Designing a minibinder against a DUF2794 domain-containing protein

The most distinctive residue of this site is a tyrosine on a target strand, lying where the binder's strand and one of its helices meet. The target is a DUF2794 domain-containing protein from Alphaproteobacteria, possibly just one domain of it, and the binder has 71 residues.

Target sequence: MVNLITLKGSRHTSHKLLFSKTELTKILNAYSNGVIKDHWRDYAIDQTGKISIFSIFKNSREKATFCITKRRESNKKLERFSLEYRLRTVEVSSNLDKILKRLENMPKLLKN

Starting binder: MKRFHIRVRVSEAARKAAEAEGGGDKEGALALLVRYLALDFLEALRRSKPPIEFAKEYIEIMLSIARDLLQ

The predicted pose of the binder on its target:
């Protein structure tokens, strides 16, 4: 058991997987760049058991354009992130920075 | 079965403030915008009243992000 967060929230959050502060900071930084460039204006955070999702909406429609999903891989006991575009997985990595770099390049493909 | 779901519309004030402050300082504008995004989340959370056990952890995380970027 490590420190404050583990002691308080997790006693065993084995079924609850959150974005960490470091992860959310990185995600919000990447998201902010898109806000400045007028690529999107809405986001959502979802927590469902073993999965957390950061969803990005290009407009006020119901469907997310991009989703960053965090989940734990049982085989390696490691956390894994994925990037989805219109419900298709386009990147999977244990390295969130790689996911965010991929996201950075995708609005260019959409000619925004 | 309850799920945590918070949808946030980035406030117009946040966009305008970030653009005005980031005239020549792109990095400063980005940091300020991240702070506003965290605050916008907290406002959306307050309105949505999600299960407190899920909300508490994200409240602490977002407050910490907003506080760090003020420094």
């Amino acid at each position: 058991m490590v420190n404050l967060i583990t002691l308080k929230g997790s006693r065993h959050t084995s079924h609850k997987l959150l974005f960490s502060k470091t992860e959310l900071t990185k995600i919000l930084n990447a998201y902010s760049n898109g806000v400045i460039k007028d690529h999107w204006r809405d986001y959502a955070i979802d927590q469902t058991g073993k999965i957390s999702i950061f969803s990005i909406f290009k407009n006020s429609r119901e469907k997310a354009t991009f989703c960053i999903t965090k989940r734990r891989e049982s085989n390696k006991k490691l956390e894994r992130f994925s990037l989805e575009y219109r419900l298709r997985t386009v990147e999977v990595s244990s390295n969130l920075d790689k996911i965010l770099k991929r996201l950075e390049n995708m609005p260019k493909l959409l000619k925004n | 079965m309850k799920r945590f779901h918070i949808r946030v519309r980035v406030s117009e004030a946040a966009r305008k403030a970030a653009e005005a402050e980031g005239g020549g300082d792109k990095e400063g504008a980005l940091a300020l915008l991240v702070r506003y995004l965290a605050l916008d989340f907290l406002e959306a959370l307050r309105r949505s009243k999600p299960p407190i056990e899920f909300a508490k952890e994200y409240i602490e995380i977002m407050l910490s992000i907003a506080r760090d970027l003020l420094q």

That tyrosine is Y43. The binder's strand pairs with the target strand running from R41 to Q47, its second helix lies against target L28 to I36, and its third helix covers target K16 to L24. All structures and binding effects here are computed predictions, with no bench measurement behind them. Each mutant is compared with the baseline, meaning the best design so far, and every swap is in the binder.

1. L37->V + I61->V leaves the modelled interaction about unchanged. In the second helix, V37 gives up leucine's contacts with target L28 and S32, but keeps Y31 and its backbone hydrogen bond to Y43, and now packs against Y43 too. In the third helix, V61 still touches target K21 and adds L24. The gains may simply offset the losses. The baseline stays.

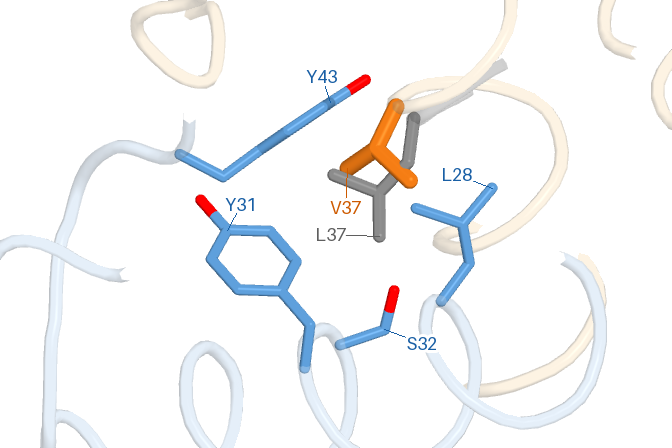
L37->V beside target L28, Y31, S32 and Y43, with the old side chain gray, the new one orange and target residues blue. The close-ups each come from a single predicted structure, whose polar contacts are dashed; only those that persist from model to model count as bonds in the text.

2. R9->P + E19->I is expected to hurt. Binder R9, on the strand, forms a salt bridge with target D42 and a hydrogen bond to S60; proline makes neither. The backbone bond between binder V10 and target R41 also goes, so proline probably disturbs the strand pairing. Position 19, in the first helix, has no consistent target contact either way.

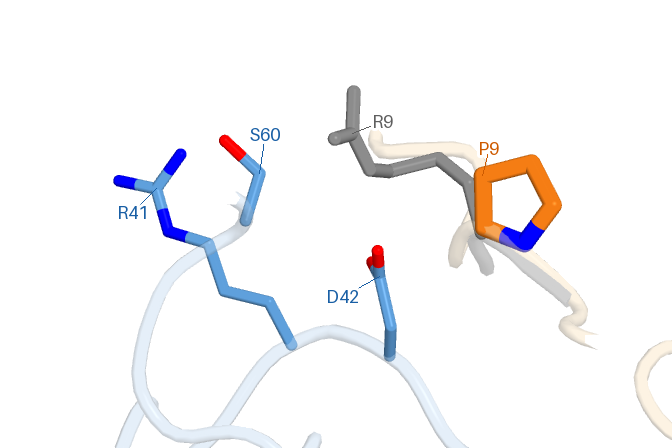
R9->P with target R41, D42 and S60.

3. With F4->Y + E53->Q, predicted binding hardly moves. Y4 keeps the strand's backbone bond to target Q47 but loses phenylalanine's packing on I45 and Q47. In the third helix, Q53 drops a marginal contact with target K16. A new salt bridge from binder R3 to target D46 may compensate, but the swaps are not kept.

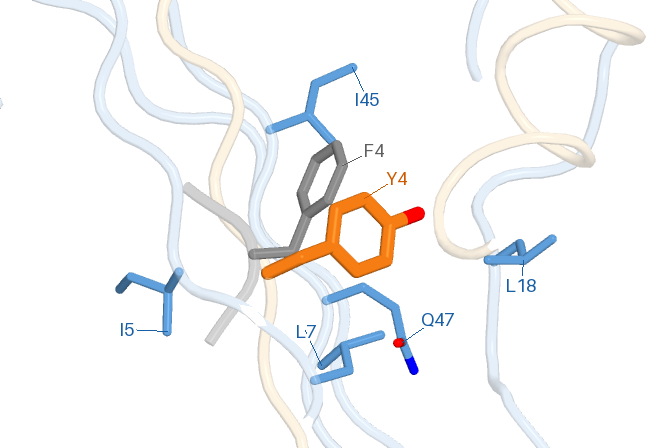
F4->Y among target I5, L7, L18, I45 and Q47.

4. V10->F + Y58->F makes the modelled interaction much weaker. At the end of the strand, F10 loses valine's contact with target Y31 and its backbone pairing with R41, bonding to D42 instead. In the third helix, F58 lacks the hydroxyl to bond with the target F19 backbone and moves from L18 toward L28 and Y43. Binder V34 and L37 both lose target L28, which suggests a broader shift that either swap could cause.

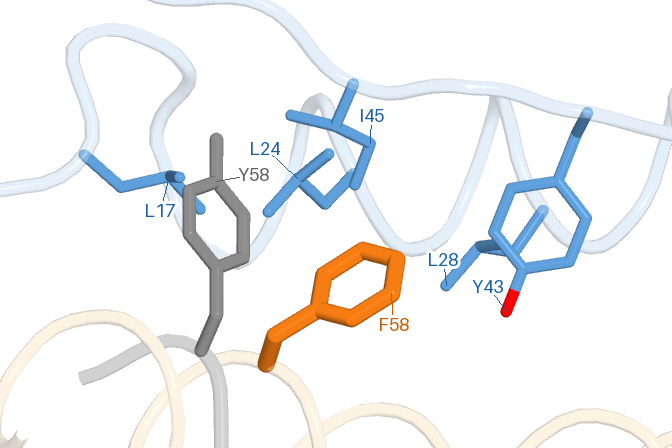
Y58->F with target L17, L24, L28, Y43 and I45, the old binder laid onto the new pose.

5. R7->V + F41->L is expected to hurt badly. Binder R7 lies across target D42, A44 and F57, forming a salt bridge with D42 and a hydrogen bond to the R61 backbone. Valine only grazes Y43 and A44. In the second helix, leucine loses the hold that binder F41 has on target Y43 and I45. Both replacements seem too short, and the bonds from binder R9 to target D42 and from binder V10 to target R41 go as well.

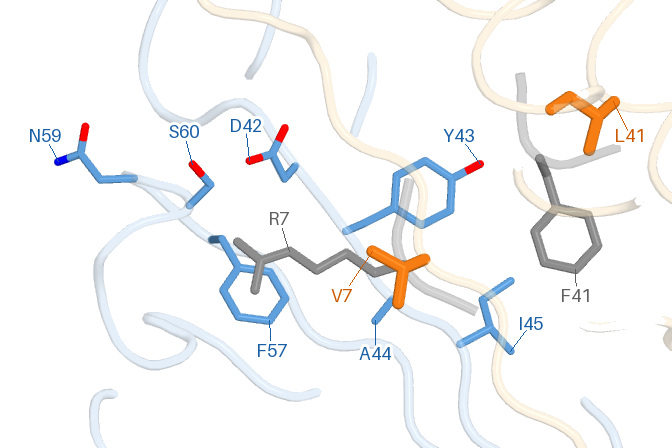
R7->V + F41->L facing target D42, Y43, A44, I45 and F57.

6. For R3->P + L37->I, the modelled interaction gets far weaker. P3, just before the strand, settles against target T48. I37 keeps target Y31 and S32 and packs on Y43, but loses L28 and the backbone bond to Y43. Binder Y58 also loses its bond to target F19. Branching alone is an unlikely explanation, since valine is tolerated at 37 in mutant 1; isoleucine's extra bulk or the proline could be responsible.

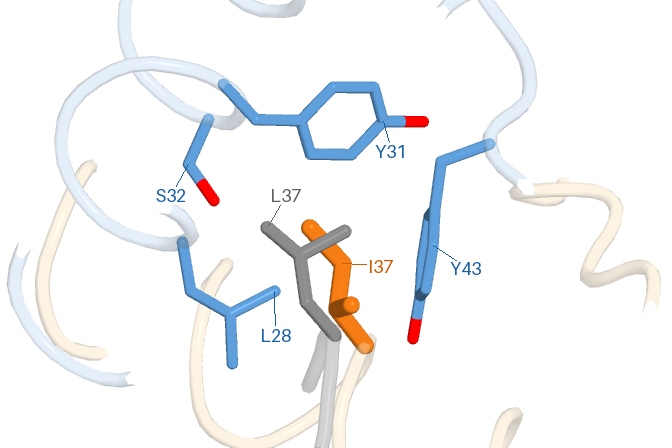
L37->I against target L28, Y31, S32 and Y43.

7. R3->E + D68->N is predicted to be roughly neutral. Position 3 only brushes target Q47 and T48, whichever charge it carries. N68 loses the third helix's salt bridge to target K21, while binder F54 picks up target Q47 and binder I61 picks up L24. That peripheral bridge may be worth little, or the new packing may cover its loss. The baseline is unchanged.

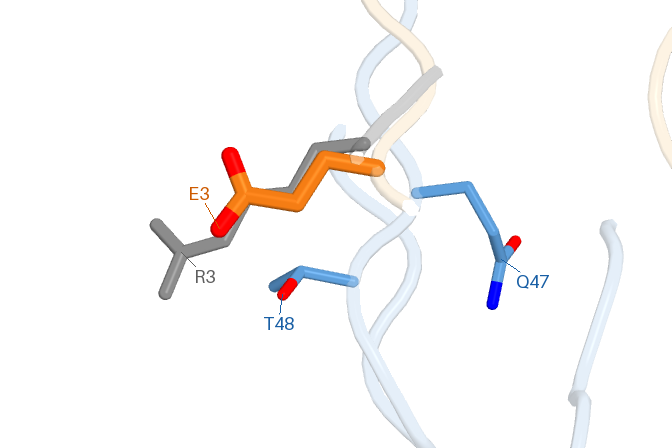
R3->E near target Q47 and T48.

8. The modelled interaction weakens sharply with F41->Y + Y58->F. Y41 packs on target Y43 and I45 just as phenylalanine does. F58 again loses the bond to the target F19 backbone, and this time trades L24 for Q47. Both mutants containing F58 fare very poorly, which points to the Y58 hydroxyl as an anchor, though neither tests it alone.

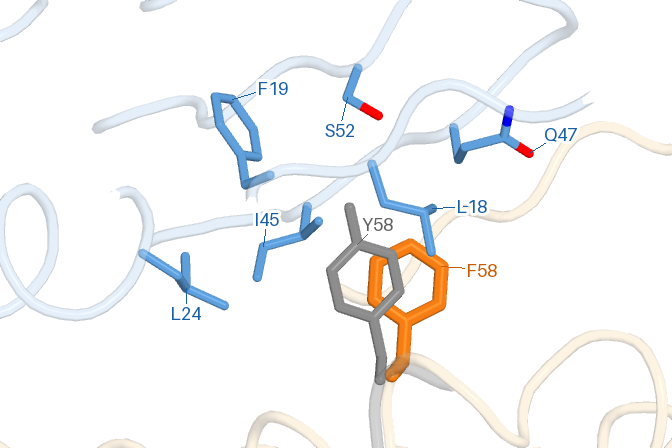
Y58->F with target L18, F19, L24, I45, Q47 and S52.

9. V34->T + F54->V is expected to help, and becomes the baseline. In the second helix, threonine keeps valine's packing on target L28 and adds hydrogen bonds to N29 and S32. A hydroxyl on a valine-sized side chain plausibly suits this partly polar surface. In the third helix, V54 keeps target K16 and gains Q47, and binder L37 now packs on target Y43. Either swap may contribute.

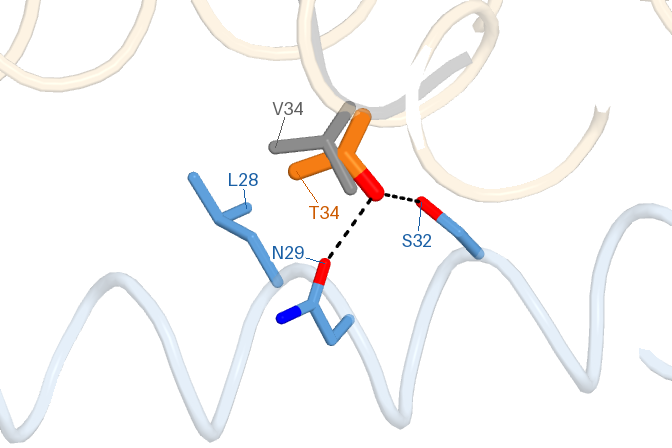
V34->T beside target L28, N29 and S32.

10. M1->Y + T34->L makes the modelled interaction weaker. L34 still packs on target L28 but cannot hydrogen bond to N29 or S32, and binder L37 loses its packing on target Y43. Y1, at the chain's tip, hardly reaches target T48. Losing the threonine bonds is the likelier cause, and T34 stays.

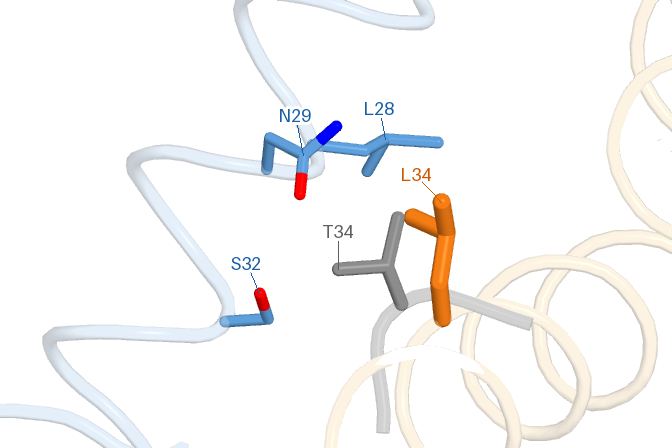
T34->L beside target L28, N29 and S32.

11. V8->A + L33->M is expected to hurt severely, and no reliable binding arrangement is predicted. In the baseline, V8 pairs with the target Y43 backbone and packs on that residue, while L33 in the second helix covers target S32, V35 and I36. Alanine removes hydrophobic bulk and methionine is more flexible than leucine, but there are no trustworthy new contacts to show which matters.

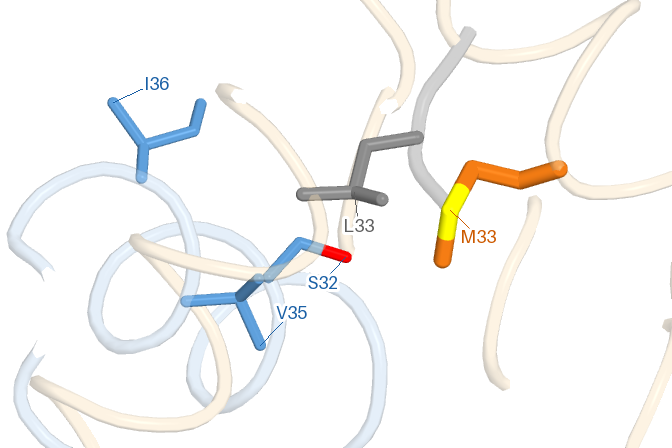
L33->M with target S32, V35 and I36, the mutant laid onto the earlier design's pose.

12. With M62->F + I65->Q, both in the third helix, the modelled interaction gets weaker. F62 keeps target L24 and L28 and adds I45, while Q65 exchanges packing on L24 for a hydrogen bond to T25. Farther away, binder V10 and R15 both lose target V35. The larger ring may nudge the binder out of place, or the polar glutamine may be a poor partner for this hydrophobic patch.

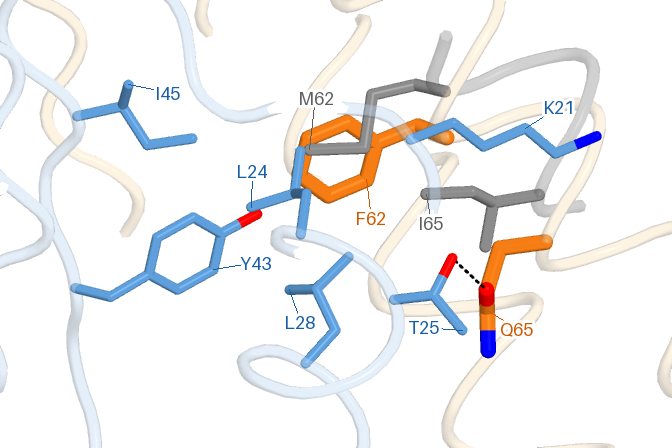
M62->F + I65->Q with target K21, L24, T25, L28, Y43 and I45.

13. L33->R + L37->R is expected to hurt a great deal. R33 keeps only target I36, losing S32 and V35. R37 keeps target Y31 and the backbone bond to Y43 but stops packing on S32 and Y43. Binder T34 loses its bond to target S32, and binder F41 loses Y43. Neither arginine finds a salt bridge, so long charged side chains look ill suited to this uncharged surface.

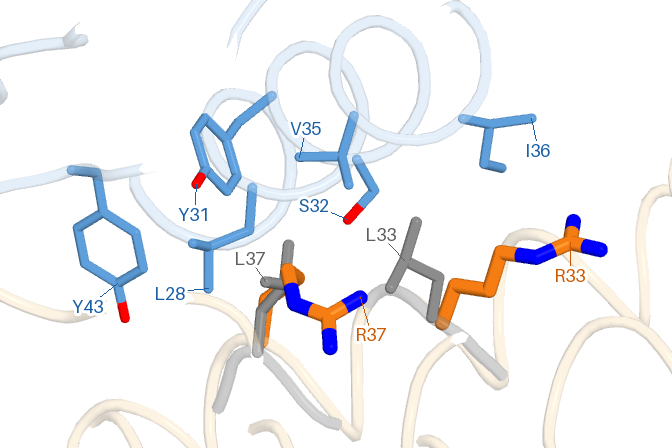
L33->R + L37->R facing target L28, Y31, S32, V35, I36 and Y43.

14. F4->E + R7->Y weakens the modelled interaction. E4 keeps the backbone bond to target Q47 and gains a salt bridge with K16, but gives up packing on I45 and Q47. Y7 still lies on target D42 and F57 and hydrogen bonds to D42, yet loses the salt bridge, the A44 contact and a bond to the S60 backbone. Since mutant 3 tolerates losing the F4 packing, the missing arginine is a reasonable suspect.

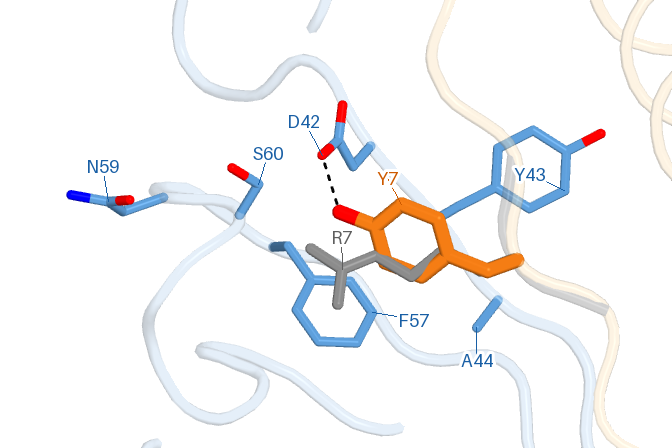
R7->Y with target D42, Y43, A44, F57, N59 and S60.

15. H5->R + H5's distant partner in this mutant, R15->K, are expected to hurt considerably. On the strand, R5 replaces histidine's hydrogen bond to target D46 with a salt bridge and adds packing on A44. In the first helix, K15 loses arginine's contact with target V35 and its salt bridge to D38, and sits near the like-charged target R41. Binder F4 also loses target I45. Repulsion may contribute, but the contacts do not fully explain so large a drop.

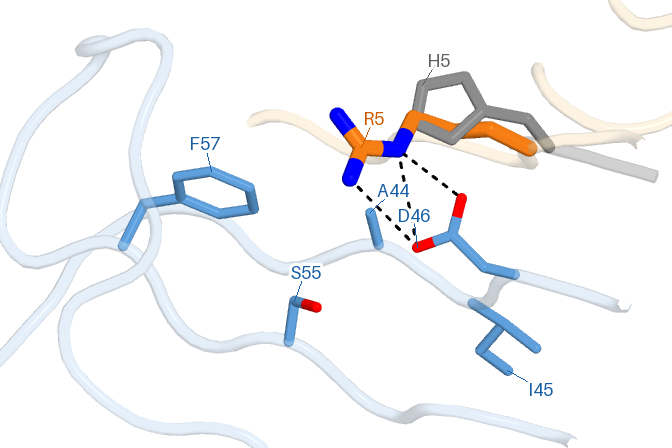
H5->R with target A44, I45, D46, S55 and F57.

16. The modelled interaction gets weaker with V8->I + V10->I. I8 makes the same contacts with target Y43 as valine. I10 touches only target R41, losing Y31, V35 and the backbone bond to R41. Phenylalanine also loses Y31 and that bond in mutant 4, so position 10 probably has little room for anything larger than valine.

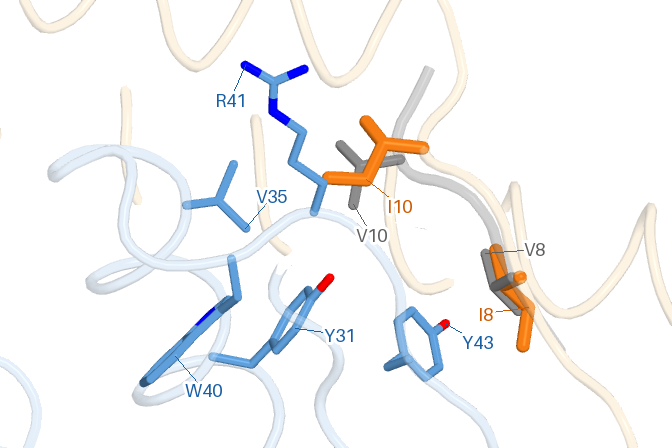
V8->I + V10->I with target Y31, V35, W40, R41 and Y43.

17. V10->T + L37->V makes the modelled interaction stronger and is kept. T10 preserves packing on target Y31 and V35 and the backbone bond to R41, while adding a hydrogen bond to Y31. V37 drops target S32 but keeps Y31, Y43 and the backbone bond to Y43. The neutral result with V37 in mutant 1 hints that threonine drives the gain, although the background and accompanying swap differ there.

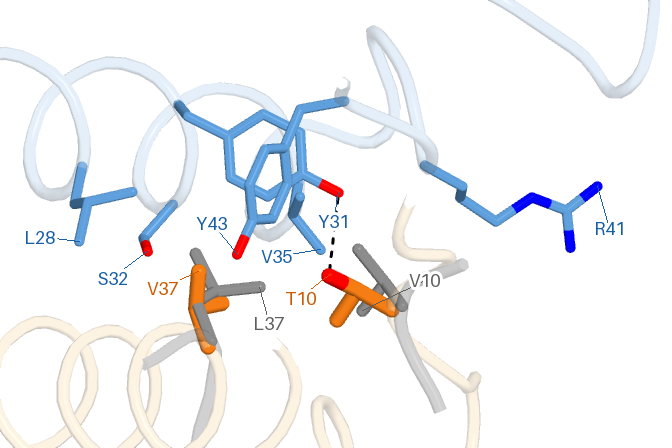
V10->T + L37->V with target L28, Y31, S32, V35, R41 and Y43.

Mutant 17 is the best design overall, carrying V10->T + V34->T + L37->V + F54->V. Its interface is modelled with confidence, and its predicted binding is far stronger than that of the starting binder.

Final binder: MKRFHIRVRTSEAARKAAEAEGGGDKEGALALLTRYVALDFLEALRRSKPPIEVAKEYIEIMLSIARDLLQ

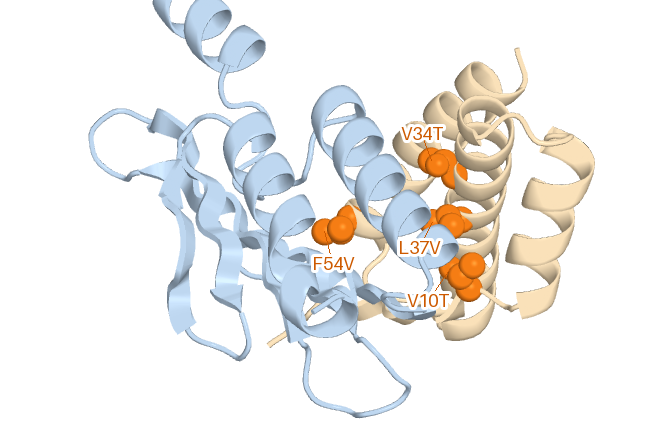
The whole final complex, with the target pale blue, the binder pale orange and side chains that differ from the start as orange spheres.

So what does this target want? Swaps come in pairs throughout, so single-position preferences are inferences. The predictions favor a binder strand that stays paired with the target backbone through positions 4, 6, 8 and 10, with valine at 8 against target Y43 and arginines at 7 and 9 meeting target D42. They favor small hydroxyl-bearing side chains where hydrophobic and polar groups meet: binder T10 at target Y31, and binder T34 at target N29 and S32.

On the helices, the favored designs keep hydrophobic residues: leucine at 33 over target V35 and I36, valine or leucine at 37, phenylalanine at 41 against target Y43 and I45, and methionine at 62 and isoleucine at 65 against target L24. They also keep binder Y58 bonded to the target F19 backbone, retain H5 and R15, and accept a small valine at 54. The charges at binder positions 3, 53 and 68 look negotiable.

The predictions argue against proline within the strand, extra bulk at 10, arginines at 33 and 37, and removing either the charge at 7 or the hydroxyl at 58.